Target, a DUF7079 family protein from Aeromonas: MADQVTTKDLYEALSDIFIDNEVDYAHIASIARHFPLVHVEWVLFEWVAPICCTNGCSPVPPVWSGFQSELLWHDIQALLAKQKNAGLVMRFLFHLRGRCLRRVYADEWRTLSALLALE

Starting nanobody: QVQLVESGGGLVQAGGSLRLSCAASGNISDFNAMGWYRQTPGSQRELVATILNYLYYDAGNTNYVDSVKGRFTISGDNAKNTVYLQMSSLKPEDTAVYYCNLFQTIDGYTSYEQYWGQGTQVTVSS

Computed backbone of the complex, before any changes:
Amino acid sequence: MADQVTTKDLYEALSDIFIDNEVDYAHIASIARHFPLVHVEWVLFEWVAPICCTNGCSPVPPVWSGFQSELLWHDIQALLAKQKNAGLVMRFLFHLRGRCLRRVYADEWRTLSALLALE
Amino acid sequence: QVQLVESGGGLVQAGGSLRLSCAASGNISDFNAMGWYRQTPGSQRELVATILNYLYYDAGNTNYVDSVKGRFTISGDNAKNTVYLQMSSLKPEDTAVYYCNLFQTIDGYTSYEQYWGQGTQVTVSS
């Protein structure tokens, strides 16, 4: 029987942290609990937050039809390609950004990880 | 298809040391996380230690549950696809079955696989 939770589900769920609306952490946790905690943390701060919080946090076109997951996925693919091809300087910059994002979103991570711990 | 084989468990007195090994077999192209979990009867599995292997960091990023920090060390040997858990200053509360876990994304990060070993018993007597 096919697994109902996918990696794309994780990316989309974590992106909800960065929307202007109320954040449904219980829903995010219901998806994220299927993955190792360390993977969830990495994805949040190294893949999703860089896209959603700086330049792409709300790239909502005027006729947005709910394809946020497809836009997010395309942007993640582009980011992963940059990470794969990164030289030493870019790796250092990615590291600094990751540290910055962990500080900025520490409260959000604490909230999510506390729910994951109740599992 | 990846198989994980744990070894190195056993009985040891409190304050002693053990080294667990987890060898991965079969075809793995890339892994994102390997590590150790432990479980006592009637409890859920607890994360003990992990190594992350994401492309743009040097050497695997390691993480430990607070109760083992400073006592346990996780390390890897990429040539052998093997991860080790060096356990020192063992305490009776470290008694558990220790399981190796491997997590990897596949199909261009659109899917994932997770594998568990059979477990190795660690018993720490007082």

The site is mostly helical. In the starting complex, the nanobody's CDR2 lies against target Val38, His39 and Trp42, while CDR3 covers target Thr7, Phe35, Pro36 and Trp73. Numbering is sequential along each chain, not an antibody scheme.

All structures and binding effects here are computed, and nothing has been measured. Each candidate makes substitutions in the parent sequence, the best nanobody so far, and is compared with it.

## Candidate 1

Phe31Leu, Thr110Glu and Ser111Thr together are predicted to improve binding. In CDR1, Phe31 has no stable contact, whereas Leu31 rests against target Trp47 and Leu80. In CDR3, Glu110 adds a salt bridge to target Lys8, and positions 110 and 111 keep their backbone hydrogen bonds to target Thr7. Both the hydrophobic contact and the charge pair could contribute. This becomes the parent sequence.

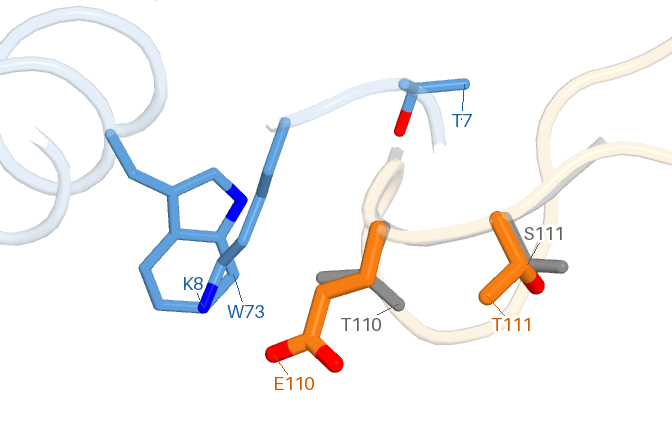
Thr110Glu and Ser111Thr beside target Thr7, Lys8 and Trp73, with old side chains gray, new ones orange and target residues blue. Throughout, dashed lines are the polar contacts of just the one model drawn; the text counts only contacts that most of the models share.

## Candidate 2

Thr111Ser leaves predicted binding about the same. The backbone hydrogen bond to target Thr7 fades to a faint contact at no evident cost, suggesting that position 111 contributed little to the previous gain. Thr111 stays.

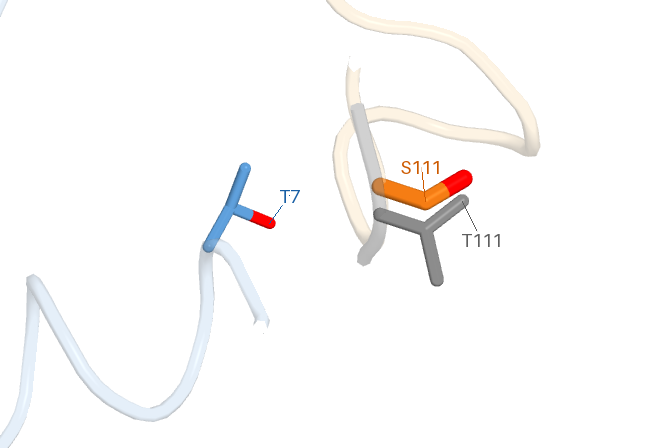
Thr111Ser next to target Thr7.

## Candidate 3

Asn53Phe comes out ahead in the prediction. Neither side chain at this CDR2 position contacts the target consistently, so any effect is probably indirect. The neighboring Tyr54 shifts from target His39 to Trp47 and Gln83, and the nanobody's Leu31 now reaches target His39. Phe53 is carried forward.

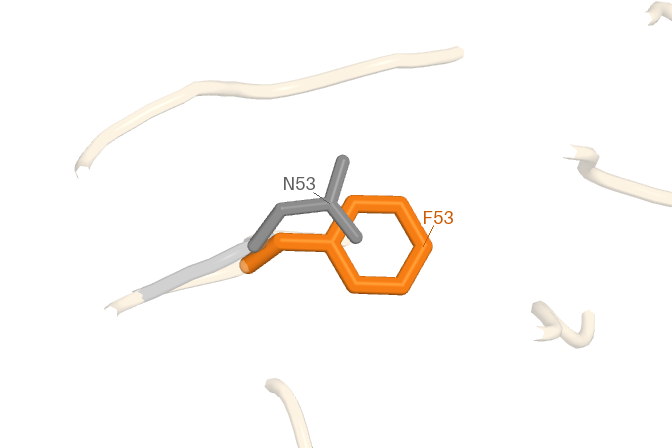
Asn53Phe, with no target residue near enough to draw.

## Candidate 4

With Phe103Gly and Tyr109Trp, the nanobody is expected to be a much weaker binder. In the parent sequence, CDR3's Phe103 covers target Phe35, Pro36 and His39, and Tyr109 lies against target Trp47, Trp73, Leu80 and Lys84. Glycine removes one ring while tryptophan enlarges the other. The candidate cannot be placed reliably on the target, and either change could be responsible. Both are dropped.

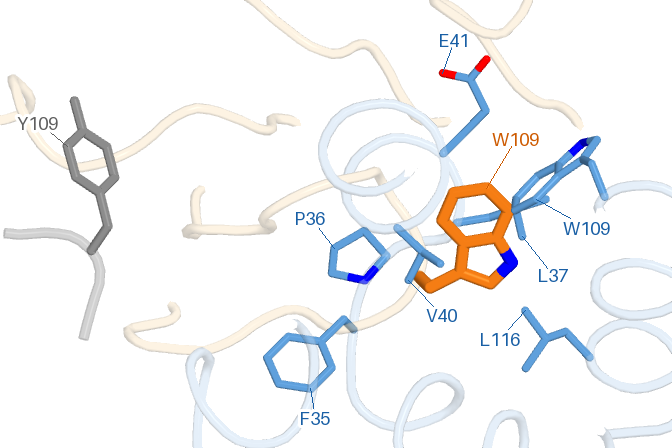
Tyr109Trp overlaid on the parent's pose, with target residues including Phe35, Pro36, Leu37 and Glu41.

## Candidate 5

Leu31Glu is expected to reduce affinity. Leucine sits against target His39 and Trp47, but glutamate finds no lasting partner, and the adjacent Asp30 loses its salt bridge to target Lys84. A carboxylate is costly to strip of water and probably suits this aromatic patch poorly. Leu31 remains.

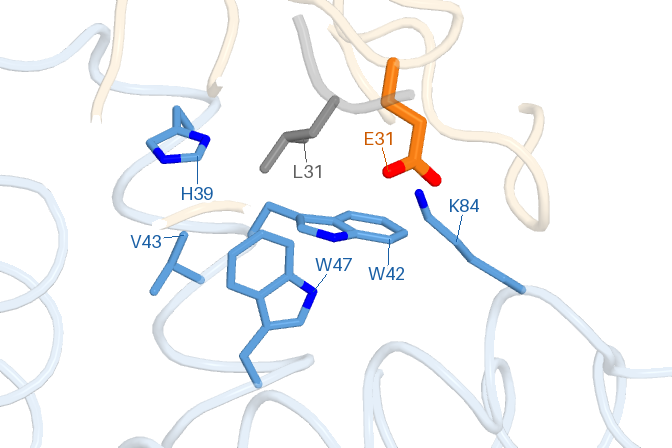
Leu31Glu near target His39, Trp42, Trp47 and Lys84.

## Candidate 6

Leu52Gln, Tyr56Leu and Phe103Leu come out far behind in the prediction. The parent's Leu52 touches target Val38, His39 and Trp42, its Tyr56 meets target Gln83 and Arg91, and its Phe103 covers the patch around target Pro36. With the first made polar and both rings removed, no dependable binding pose emerges. The effects cannot be separated, and none of the substitutions is kept.

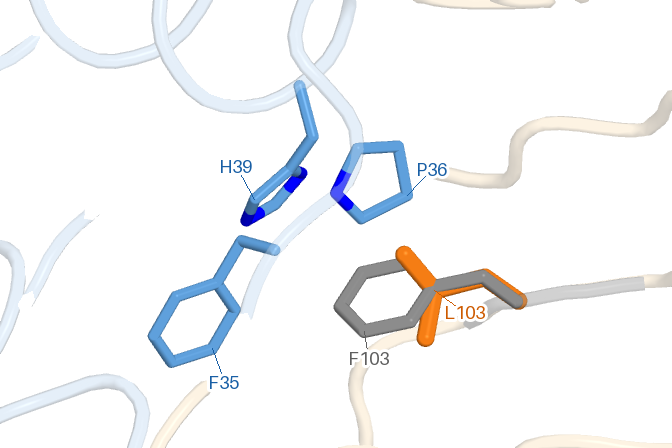
Phe103Leu overlaid on the parent's pose, beside target Phe35, Pro36 and His39.

## Candidate 7

Asp30Glu makes no appreciable difference to expected affinity. Either acid in CDR1 forms a salt bridge with target Lys84, whose flexible side chain can presumably accommodate the extra length. The parent sequence keeps Asp30.

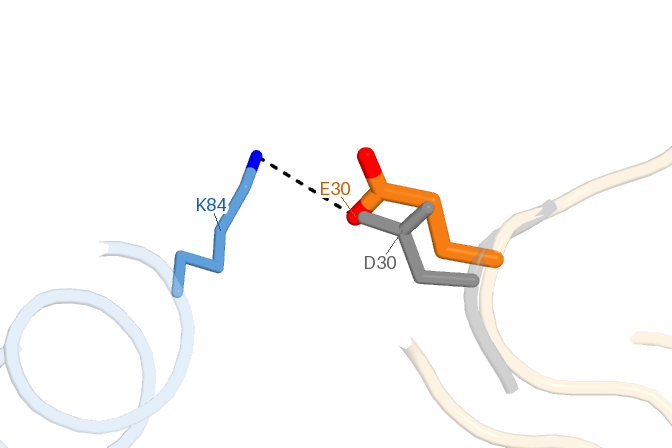
Asp30Glu beside target Lys84.

## Candidate 8

The pair Leu31Met and Glu110Val is predicted to impair binding. Methionine still touches target Trp47 but trades His39 for Leu80. Valine preserves backbone hydrogen bonding to target Thr7 and contact with Lys8 and Trp73, though it cannot offer the lysine an opposite charge. The nanobody's Tyr54 also leaves target Trp47 and Gln83. Any of these shifts may matter, and both substitutions are discarded.

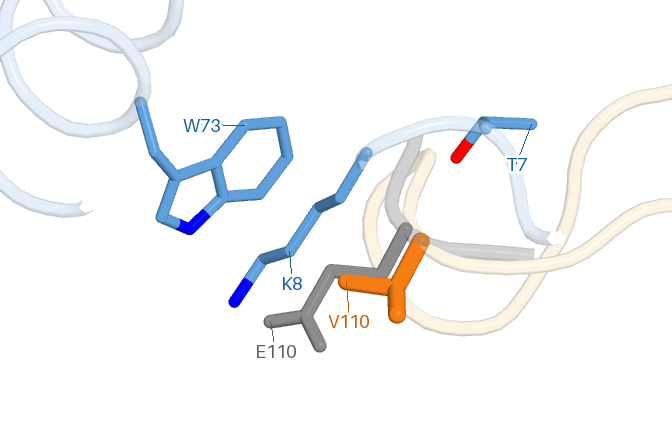
Glu110Val among target Thr7, Lys8 and Trp73.

## Candidate 9

Leu55Lys is expected to enhance affinity. Leu55 in CDR2 lies against target Gln83 and Lys84, while lysine makes no persistent contact, so its own interactions do not explain the gain. The surroundings rearrange: the nanobody's Tyr57 gains a hydrogen bond to target Glu46, and its Leu31 reaches target Trp42. These may outweigh the losses, which include the salt bridge from Asp30 to target Lys84. Lys55 joins the parent sequence.

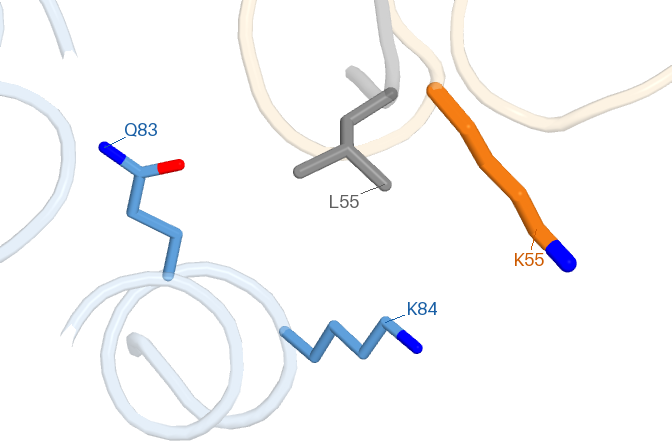
Leu55Lys near target Gln83 and Lys84.

## Candidate 10

Predicted binding is essentially unchanged by Tyr112Gln. Like tyrosine, glutamine at this CDR3 position touches target Thr7 and Phe35. It adds a hydrogen bond to the backbone of target Val5, while the nanobody's Glu110 loses one to target Thr7. The ring appears dispensable, but the parent sequence retains it.

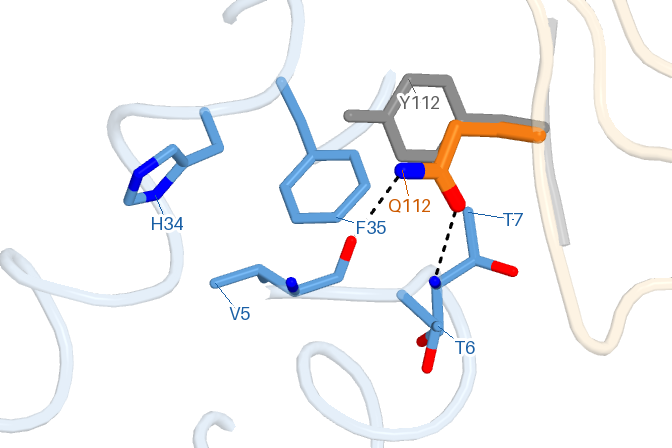
Tyr112Gln with target Val5, Thr7 and Phe35 nearby.

## Candidate 11

Ala33Val with Asp107Pro is expected to give a stronger binder. In CDR1, alanine touches only target Pro36, and the larger valine extends to Val38 as well, a plausible fit for this nonpolar surface. In CDR3, Asp107 has no regular partner and proline only grazes target Gln77, although it may stiffen the loop. Framework Asn61 also comes to rest on target Val38. Neither substitution is tested alone, and both are carried forward.

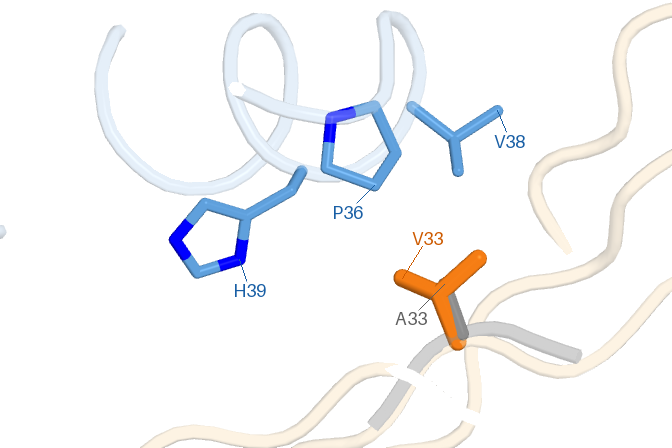
Ala33Val beside target Pro36, Val38 and His39.

## Candidate 12

Tyr56Phe and Phe103Lys are predicted to impair binding severely. Phe56 keeps tyrosine's contacts with target Gln83 and Lys84 and its backbone hydrogen bond to Arg91, but no longer lies against that arginine. Lys103 touches only target Pro36, giving up Phe35 and His39, and CDR3 loses backbone hydrogen bonds to target Thr7 and Gln77. A charge on this largely nonpolar patch is the likelier cause. The pair is dropped.

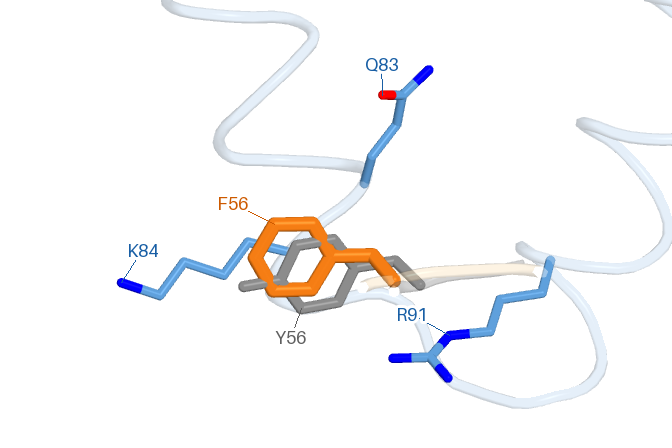
Tyr56Phe next to target Gln83, Lys84 and Arg91.

## Candidate 13

Phe103His comes out behind in the prediction. Histidine keeps contact with target Pro36 but not Phe35 or His39, and the nanobody's Gly108 loses its backbone hydrogen bond to target Gln77. A smaller, more polar ring apparently cannot cover the patch as phenylalanine does. Phe103 stays.

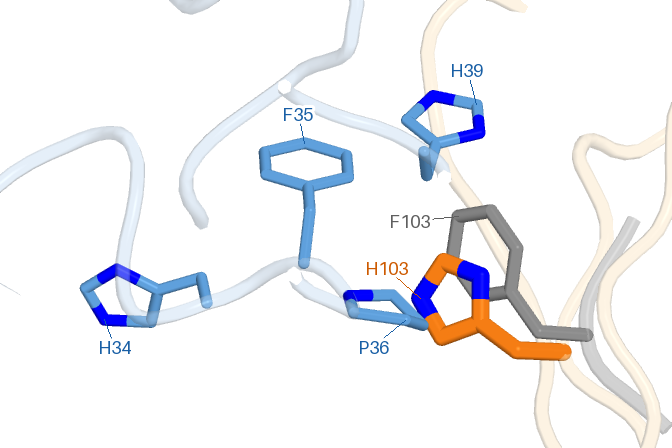
Phe103His near target His34, Phe35, Pro36 and His39.

## Candidate 14

Tyr112Lys is predicted to bind about as well as the parent sequence. Lysine rests against target Phe35 as tyrosine does, presumably through its hydrocarbon stem. Together with the glutamine result, this suggests a tolerant position. The substitution is not adopted.

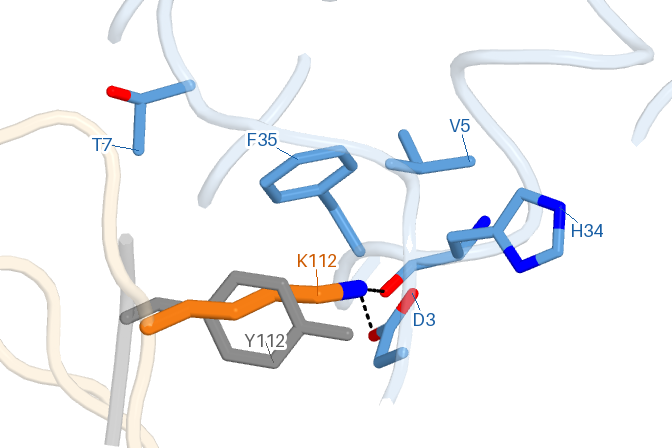
Tyr112Lys with target Asp3, Val5, Thr7 and Phe35.

## Candidate 15

On its own, Tyr56Phe has no clear effect on expected affinity. Phenylalanine keeps the contact with target Lys84 and the backbone hydrogen bond to Arg91, though it no longer lies against Gln83 or Arg91. The hydroxyl seems unnecessary, which points to Lys103 as the main problem in candidate 12. Tyr56 is retained.

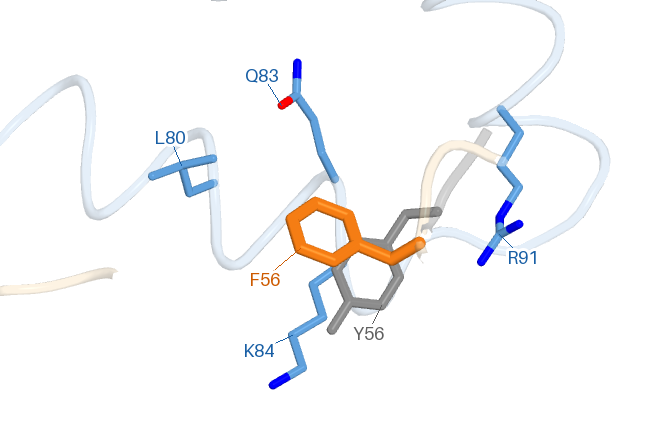
Tyr56Phe among target Leu80, Gln83, Lys84 and Arg91.

## Candidate 16

Tyr54Arg and Gly108Asn together are expected to make a weaker binder. Tyr54 spans target Trp42 and Trp47 and hydrogen-bonds to Gln83, whereas arginine holds only Trp42. Asn108 loses glycine's backbone hydrogen bond to target Gln77 and just brushes Trp73. Lost aromatic contact and a less adaptable CDR3 backbone are both plausible causes. Neither substitution is kept.

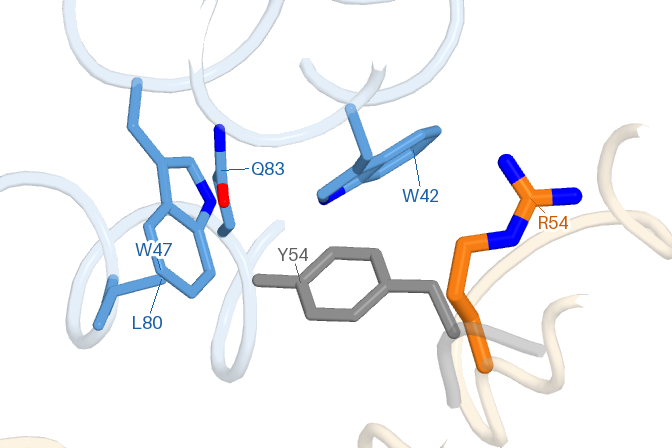
Tyr54Arg beside target Trp42, Trp47, Leu80 and Gln83.

## Candidate 17

Val33Ser, Tyr57Pro and Tyr109Trp are expected to reduce affinity. Serine barely reaches target Pro36 and Val38, which valine covers. Tyr57 fits among target Trp42, Phe94 and His95 and hydrogen-bonds to Glu46 and Gln83, while proline retains only Trp42. At position 109, either ring makes only glancing contact with target Thr7 and Trp73. The larger contact losses implicate positions 57 and 33, though neither is isolated. The parent sequence stands.

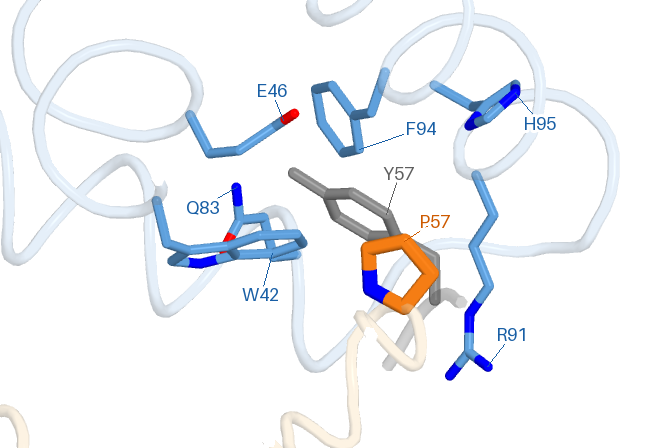
Tyr57Pro with target Trp42, Glu46, Gln83, Phe94 and His95.

## Candidate 18

Leu52Pro, Tyr57Pro and Thr105Asp fall far behind in the prediction. Pro52 keeps target Val38 but loses Trp42, and Pro57 only skims target Trp42 and His95, without tyrosine's hydrogen bonds. The prolines may also distort CDR2. In CDR3, Asp105 exchanges threonine's contact with target Thr7 for hydrogen bonds to Tyr11 and His39, which evidently do not rescue the combination. All are discarded.

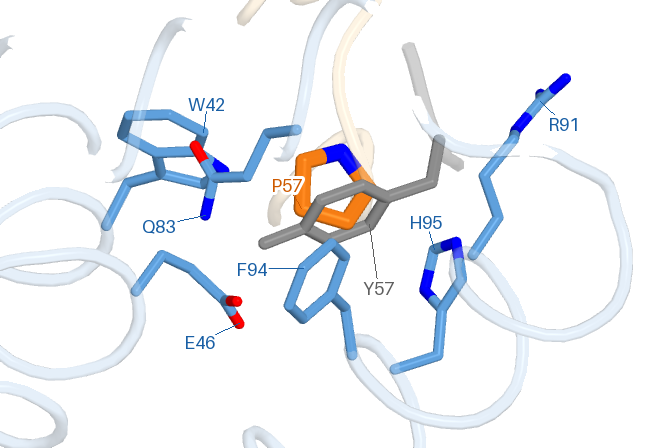
Tyr57Pro near target Trp42, Glu46, Arg91, Phe94 and His95.

## What the predictions favor

The best design is candidate 11, which carries Phe31Leu, Ala33Val, Asn53Phe, Leu55Lys, Asp107Pro, Thr110Glu and Ser111Thr. It is predicted to bind far better than the starting nanobody, and its interface is modelled with confidence.

Final sequence: QVQLVESGGGLVQAGGSLRLSCAASGNISDLNVMGWYRQTPGSQRELVATILFYKYYDAGNTNYVDSVKGRFTISGDNAKNTVYLQMSSLKPEDTAVYYCNLFQTIPGYETYEQYWGQGTQVTVSS

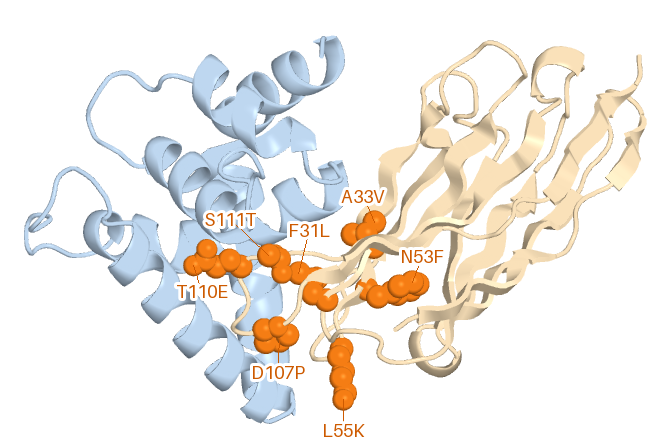
The final complex, with the target pale blue, the nanobody pale orange and side chains that differ from the start as orange spheres.

The predictions favor nonpolar coverage of the target's surface from Phe35 to Trp47. The clearest single-substitution evidence supports the nanobody's Phe103 over target Phe35, Pro36 and His39, and its Leu31 against target His39, Trp42 and Trp47. Combined substitutions also point to compact hydrophobic side chains at nanobody positions 33 and 52, near target Val38.

Tyrosines at 54 and 57 appear well suited to the site, pairing ring contact on target Trp42 with hydrogen bonds to target Gln83 and, for Tyr57, Glu46. In CDR3, the favored arrangement has Gly108 bonding through its backbone to target Gln77, and Glu110 doing so to target Thr7 while pairing with Lys8. Phe53 and Lys55 are favored too, apparently through indirect effects.

There is latitude at nanobody position 30 (either acid), 56 (tyrosine or phenylalanine), 111 (serine or threonine) and 112 (tyrosine, glutamine or lysine). The predictions argue against an acid at 31, against smaller or more polar replacements for Phe103 and, from combinations only, against proline at 52 or 57.